Side-chain changes in a minibinder against RNA signal recognition particle

The target is a protein annotated as RNA signal recognition particle.

Target sequence: MSYVDGFVLAVPTANRDAFKKHAEEAAVVFKECGALKVVECWGDDVPDGKITSFPMAVKLREDETVVFSWVLWPSREVRDAGMQKMMQDPRLQPDKNPMPFDGMRLIFGGFNILVDA

Starting minibinder sequence: SLEEFRELLRRLDSIQGSVHFWSQYATNRLLYEGGDIRRPDDRRYAEDFVKFMHRMRRRAEEVLRQMREVLRQ

Structure prediction before any mutation:
């Protein structure tokens, strides 16, 4: 049964190109580790919110853009094995693929697909 | 120089982000979501997580050594 990882990040707006490069390198490794699809979305029309919002969830600063990302896996089992492989992949180590954003504010999780229309 | 120290801080920040992400994944898998190191797959994952943490420790130690060198100048 297909499985999804979701991510929300706060990326300095000035770092958009560095983030794209980081994300493209990560996407190659995701795909080699069994992911079917990797989508990285740069915030465009994202409401500020009042009680909650994407910006609030990541404590977005004025000089930052919210990024919404998701990864499609063919199963939970492929996802778990793939994440383990990615943890060991030298291309994703901090000195090879540094995070051009504050990793401490990254939120993520794994999701079962409830509706696929 | 100032720029050398700032670059070392950025490297440390990246190490911190990586440790934070993978530690959350590991604790969720093995502590909160029913993972069990008596199972072979979870044991192999746990062993790999320990190896990852050792690599991050070594990288952080190298950054700190370089920071001390910059501060001695």
């Amino acid at each position: 049964m297909s499985y999804v990882d979701g991510f929300v990040l706060a990326v300095p707006t000035a770092n958009r190109d560095a983030f794209k490069k980081h994300a493209e390198e990560a996407a190659v490794v995701f795909k080699e580790c069994g992911a079917l699809k990797v989508v990285e979305c740069w915030g465009d029309d994202v409401p500020d919110g009042k009680i909650t919002s994407f910006p609030m969830a990541v404590k977005l600063r004025e000089d930052e853009t919210v990024v919404f990302s998701w990864v499609l896996w063919p199963s939970r089992e492929v996802r778990d094995a793939g994440m383990q492989k990615m943890m060991q992949d030298p291309r994703l180590q901090p000195d090879k693929n540094p995070m051009p954003f504050d990793g401490m504010r990254l939120i993520f999780g794994g999701f079962n697909i409830l509706v696929d229309a | 120089s100032l720029e050398e120290f700032r670059e070392l801080l950025r490297r440390l920040d990246s190490i911190q982000g990586s440790v934070h992400f993978w530690s959350q994944y590991a604790t969720n898998r093995l502590l909160y979501e029913g993972g069990d190191i008596r199972r072979p797959d979870d044991r192999r994952y746990a062993e790999d997580f320990v190896k990852f943490m050792h690599r991050m420790r070594r990288r952080a130690e190298e950054v700190l050594r370089q920071m001390r060198e910059v501060l001695r100048q």

All structures and outcomes here come from computation, and none was measured in an experiment.

Step 1 makes the mutation W22I in the binder's first helix, where the tryptophan rests against the target methionines M83, M86 and M87. The modelled interface deteriorates, so the starting design remains the running best. I22 reaches only M87. Isoleucine is hydrophobic too, but it is probably too short to cover the methionine patch that a broad indole ring spans.

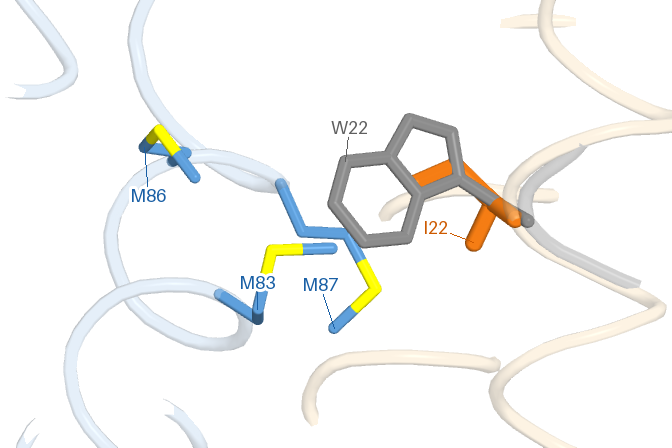
W22I is shown with the old side chain in gray, the new one in orange, and target residues M83, M86 and M87 in blue. The close-ups each come from a single predicted structure, whose polar contacts are dashed; the text goes by what most predictions agree on, which may be fewer bonds.

Step 2 tries W22M, putting a flexible, sulfur-containing chain in place of the ring that lies on those same methionines. Computed binding goes down, and the mutation is dropped. M22 keeps target M87 but loses M83 and M86, and binder D48 no longer leans on target Q88. Flexibility apparently cannot make up for lost surface.

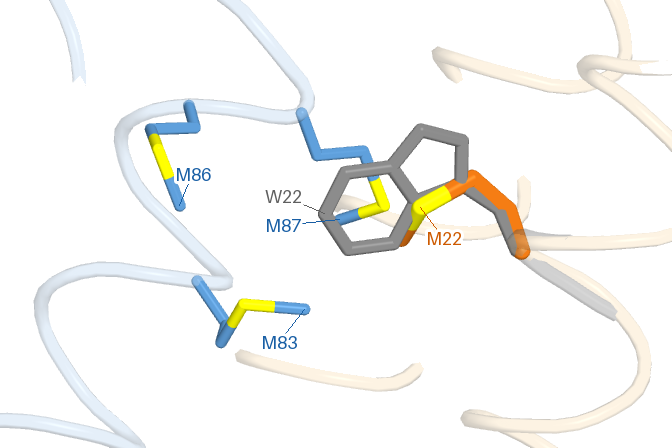
W22M is shown beside target residues M83, M86 and M87.

Step 3 is S18D, at a first-helix serine that only grazes target P94 and M99. The variant scores about level with the running best and is not kept. D18 settles against P94, while binder R55 comes to rest on target Q88. Any benefit from the closer fit may be offset by placing a charge beside nonpolar groups.

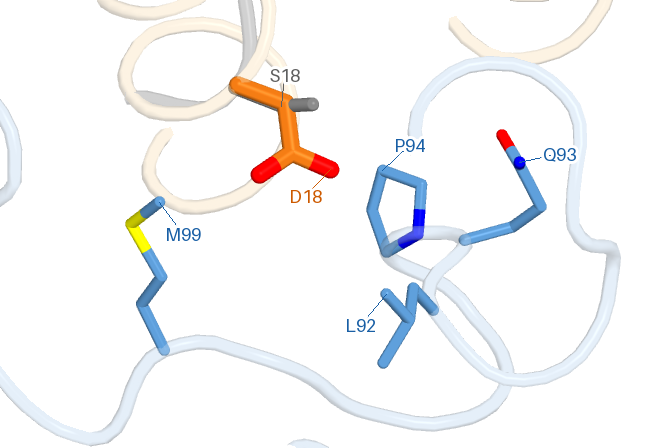
S18D is shown with target residues L92, Q93, P94 and M99.

Step 4 moves to the binder's second helix with R59Q. The arginine forms a salt bridge with D95, in a target loop. The modelled interface improves, and this variant becomes the running best. Q59 lies against D95 and hydrogen-bonds to both its side chain and its backbone, and binder R55 gains packing against target Q88. A glutamine amide can both donate and accept hydrogen bonds, and this close fit plausibly outweighs a salt bridge made by a long, mobile side chain.

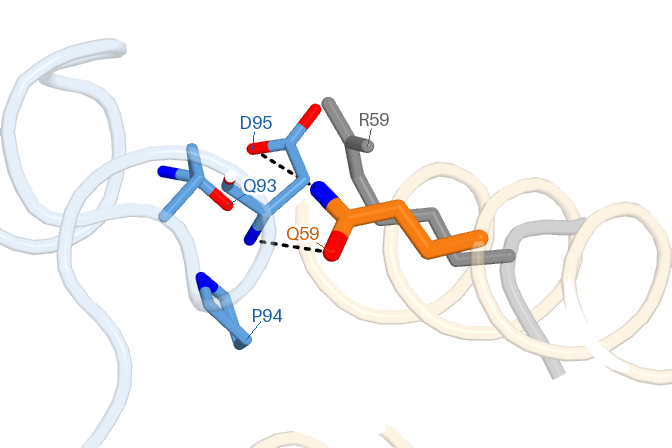
R59Q is shown with target residues Q93, P94 and D95.

Step 5 repeats W22M, now with Q59 in the binder and the tryptophan still covering target M83, M86 and M87. The mutation is predicted to destabilize the complex and is discarded. Once again M22 touches only M87, which suggests that a better fit at the target loop does not relieve the need for a large side chain here.

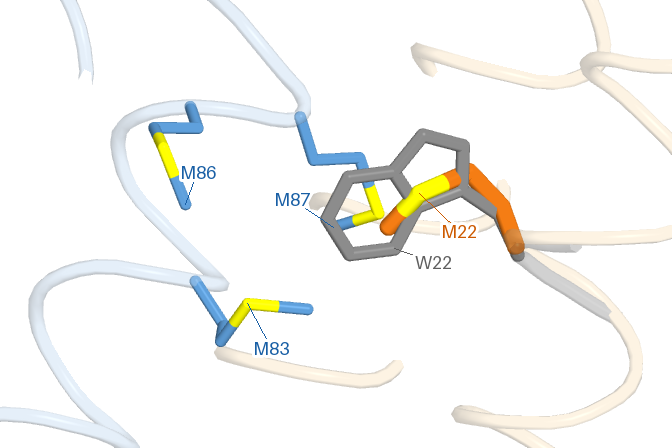
W22M is shown against target residues M83, M86 and M87.

Step 6 introduces R29W in the first helix, where the arginine has only marginal contact with target D80 and Q84. The variant scores below the running best, so R29 stays. W29 finds no stable partner on the target. The contacts say little about the cause, though the mutation may remove a longer-range attraction to D80 while leaving a hydrophobic ring exposed.

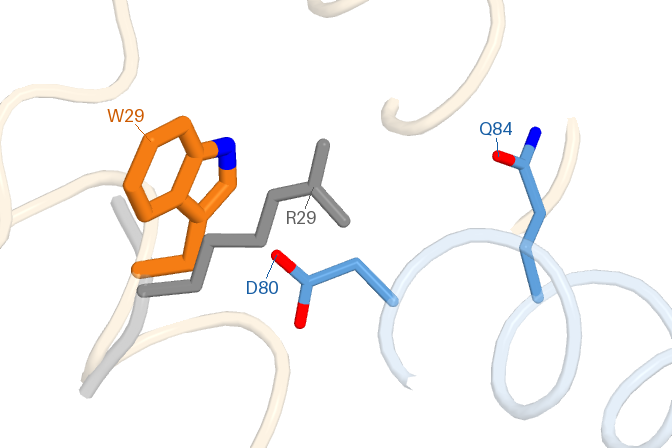
R29W is shown with target residues D80 and Q84.

Step 7, Q16G, removes a first-helix side chain that lies against target M104. Computed binding is essentially unchanged, and Q16 is retained. G16 hardly reaches M104, so the glutamine's contact seems to contribute little, perhaps because binder H20 also covers that methionine.

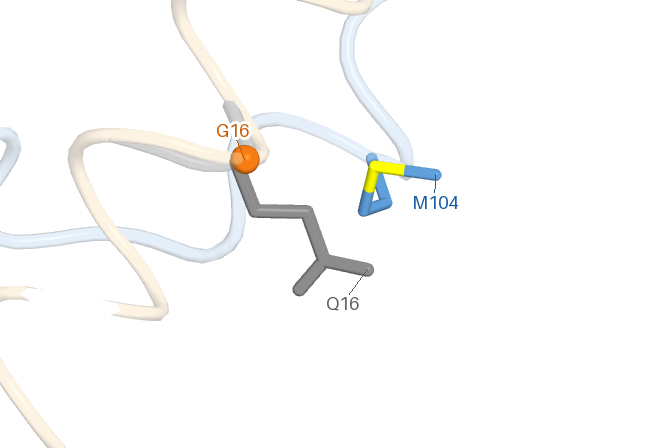
Q16G is shown next to target residue M104.

Step 8 makes D48H in the second helix. The aspartate sits against target Q84 and Q88, hydrogen-bonding to Q84 through its side chain and to Q88 through its backbone. The modelled interface deteriorates, and D48 stays. H48 preserves the packing and the backbone bond but loses the bond to Q84. Binder R55 also loses its bond to the backbone of target M87 and its packing against Q88. The likely reading is that a compact carboxylate meets the Q84 amide in a way the bulkier imidazole cannot.

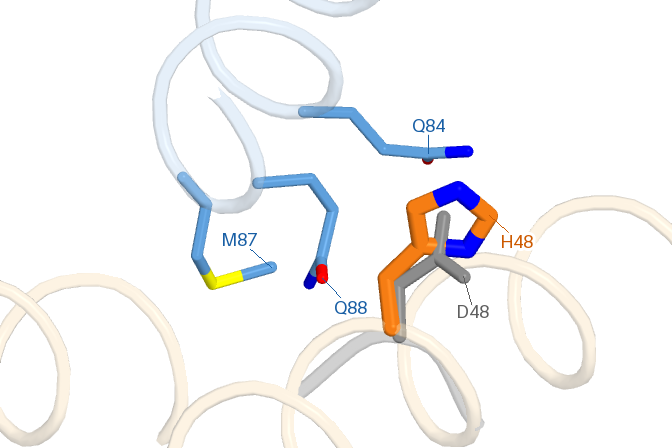
D48H is shown with target residues Q84, M87 and Q88.

Step 9 tries S18L, at a serine that in the running best touches target P94. Computed binding holds steady, and the mutation is not carried forward. L18 contacts target M99 as well as P94. Since serine, aspartate and leucine all fare alike, this position appears tolerant, and an added contact need not mean a better design.

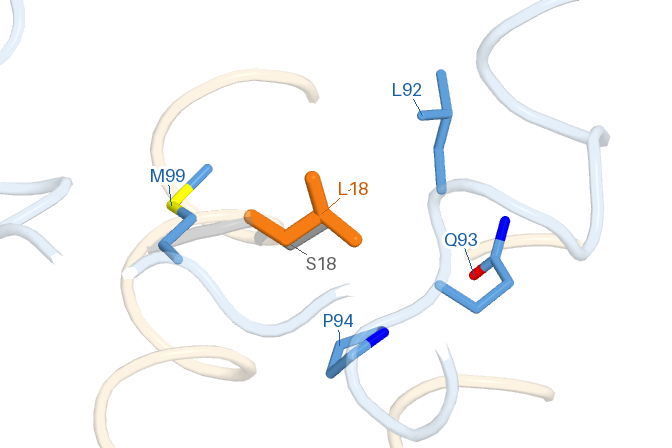
S18L is shown among target residues L92, Q93, P94 and M99.

Step 10 is R55K, in the second helix. The arginine hydrogen-bonds to the backbone of target M87 and to Q88, which it also lies against. The variant scores on a par with the running best, which keeps R55. K55 replaces those interactions with a hydrogen bond to the Q88 backbone. Either long, positive side chain seems to serve, whatever its exact partners.

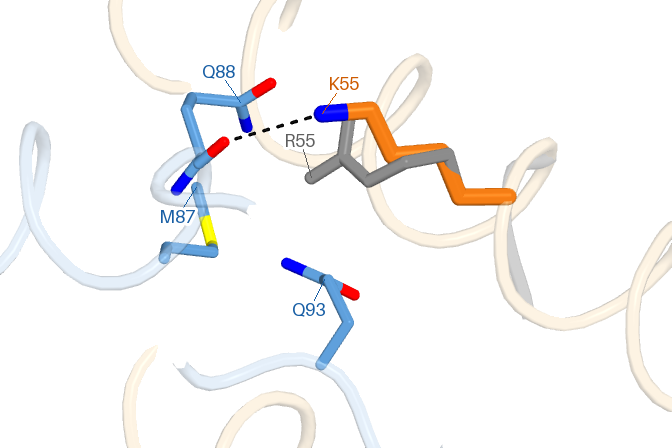
R55K is shown with target residues M87, Q88 and Q93.

Step 11 makes W22L, exchanging the ring over target M83, M86 and M87 for a residue that favors helices. Computed binding drops, and the leucine is set aside. L22 holds on to M87 alone, as isoleucine and methionine do, so coverage of the patch probably matters more than helix preference.

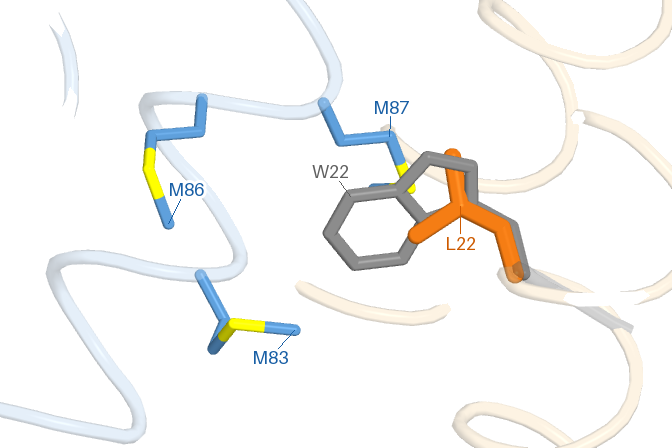
W22L is shown beside target residues M83, M86 and M87.

Step 12 replaces the same tryptophan, on the same target methionines, through W22V. This variant scores below the running best, and W22 remains. V22 also contacts only M87. Every smaller hydrophobic residue tried here gives up M83 and M86, which points to the size and flat face of the indole. Aromatic rings also tend to interact favorably with methionine sulfur.

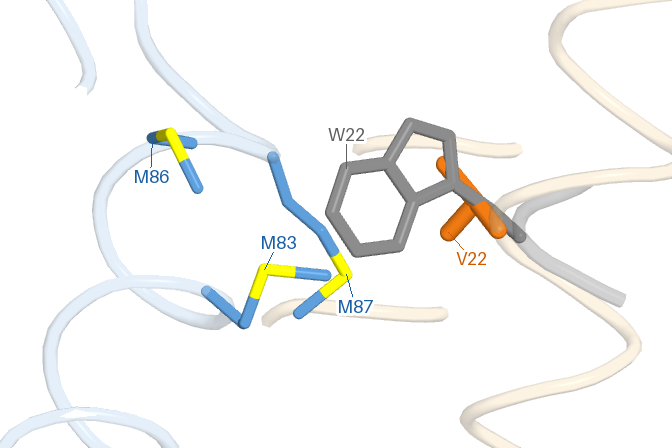
W22V is shown with target residues M83, M86 and M87.

Step 13 introduces R44S in the second helix, where the arginine just brushes target Q84. The mutation is predicted to stabilize the complex, and the running best now carries R44S/R59Q. S44 hydrogen-bonds to Q84 through both its hydroxyl and its backbone. Elsewhere, binder Y25 loses its hydrogen bond to target D80, and binder R55 its packing against target Q88. A short polar residue probably lets Q84 approach the helix closely enough to more than repay those losses.

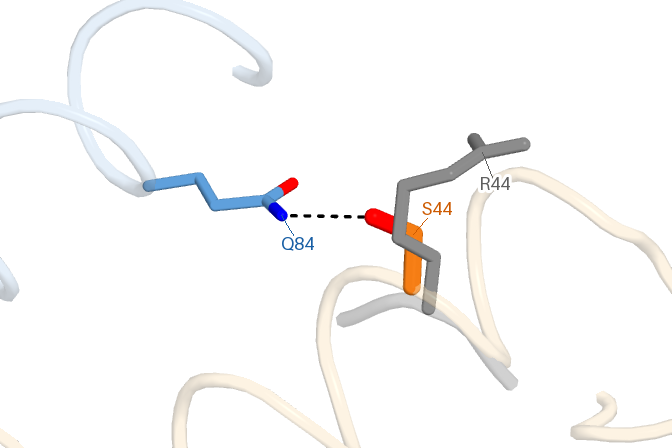
R44S is shown next to target residue Q84.

Step 14, I15V, trims a first-helix residue that rests on target P94. The modelled interface is about as good as before, and I15 is kept. V15 still touches P94, so the extra carbon of isoleucine looks dispensable. A salt bridge also appears between binder E33 and target R76, with no evident net benefit.

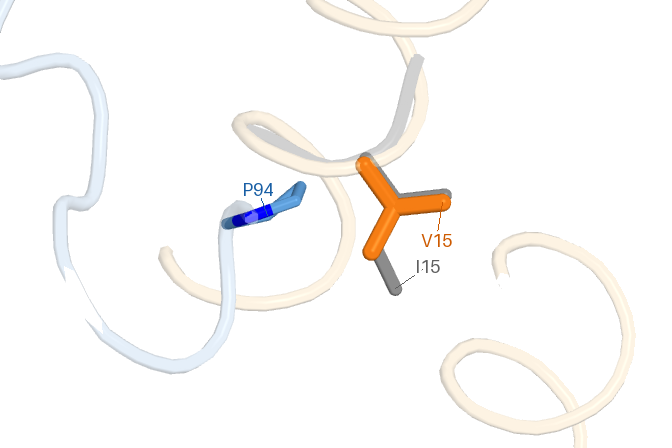
I15V is shown against target residue P94.

Step 15 makes Y45F, removing the hydroxyl from a second-helix ring that lies against target Q84 and M87. Computed binding goes up, and the running best becomes R44S/Y45F/R59Q. F45 keeps the same neighbors, while binder Y25 gains contact with target R79. These contacts do not fully explain the gain. The tyrosine hydroxyl has no hydrogen bond to the target, so removing it may spare the cost of partly burying an unpaired polar group.

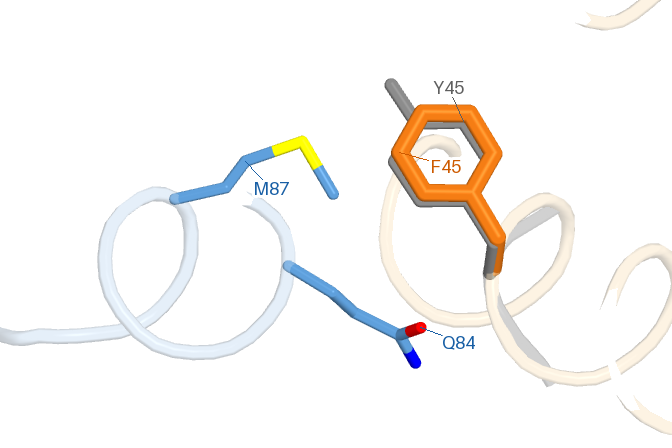
Y45F is shown with target residues Q84 and M87.

Step 16 reverses a charge with K51E, at a second-helix lysine that scarcely reaches target Q88. The predicted stability of the complex is little changed, and K51 stays. E51 is just as loosely associated with Q88, which suggests that the sign of the charge matters little at this edge of the interface.

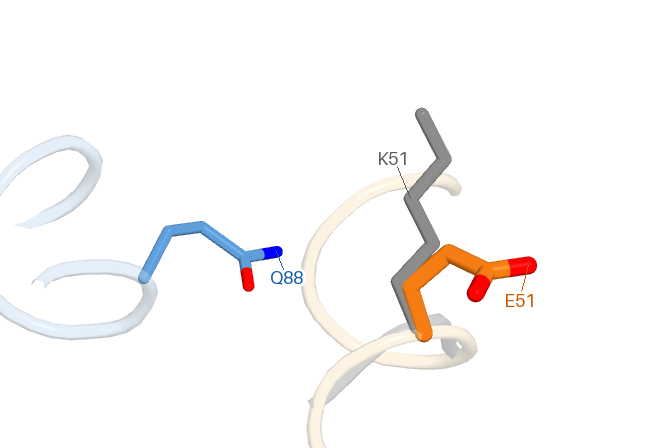
K51E is shown near target residue Q88.

Step 17 tries F21W in the first helix. The phenylalanine nestles among target F7 and F108, both on strands, together with M83 and L106. The modelled interface deteriorates, so F21 is retained. W21 touches the same residues, but contacts shift elsewhere: binder Y25 leaves target R79 and regains its bond to D80, and binder R55 moves its packing from target Q93 to Q88. One possibility is that the larger ring fits this hydrophobic site less well and nudges the binder out of position.

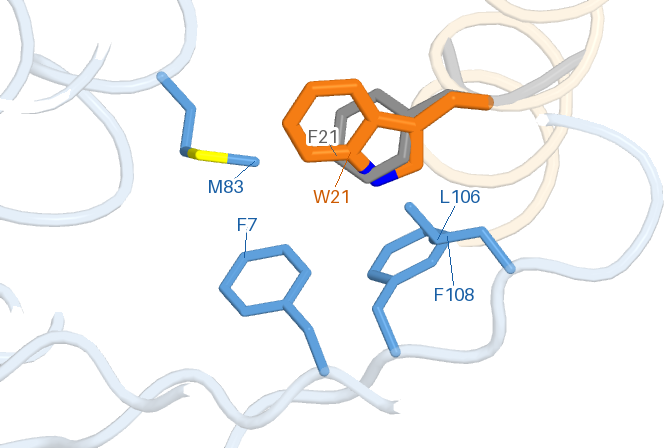
F21W is shown among target residues F7, M83, L106 and F108.

Step 18 is F45T, at the binder ring that lies against target Q84 and M87. Computed binding falls sharply, and F45 stays. T45 touches Q84 but not M87. Binder S44 loses its backbone bond to Q84, binder Y25 shifts from target R79 to M87, and the salt bridge from binder E33 to target R76 reappears without rescuing the design. The ring probably both covers M87 and supports the neighboring hydrogen bonds, and threonine's poor helix preference may add to the cost.

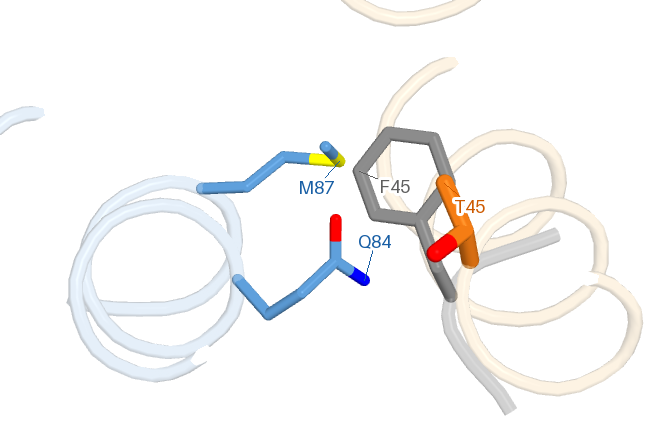
F45T is shown with target residues Q84 and M87.

The best design overall is R44S/Y45F/R59Q. It scores far above the starting design, and its interface is predicted with confidence.

Final sequence: SLEEFRELLRRLDSIQGSVHFWSQYATNRLLYEGGDIRRPDDRSFAEDFVKFMHRMRRQAEEVLRQMREVLRQ

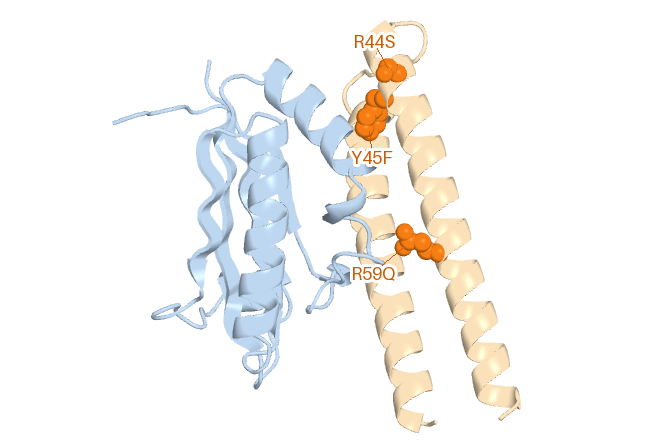
The whole final complex is shown with the target in pale blue, the binder in pale orange, and the side chains changed by R44S/Y45F/R59Q as orange spheres.

Against this target, the predictions favor an aromatic core with rings matched to their sites. Binder position 22 does best with tryptophan, spanning target M83, M86 and M87. Position 21 prefers phenylalanine to tryptophan against target F7, M83, L106 and F108. Position 45 prefers phenylalanine to tyrosine, and joins binder F49 and F52, which were not varied, around target M87.

Around that core, the predictions favor polar side chains that form close hydrogen bonds: serine at binder position 44 and aspartate at 48 for target Q84, and glutamine at 59 for target D95. Binder positions 15, 16, 18, 51 and 55 tolerate the substitutions tried. The binder changes to avoid, as modelled, are smaller nonaromatic residues at 22, tryptophan at 21 or 29, histidine at 48 and, above all, trading the ring at 45 for a small residue such as threonine.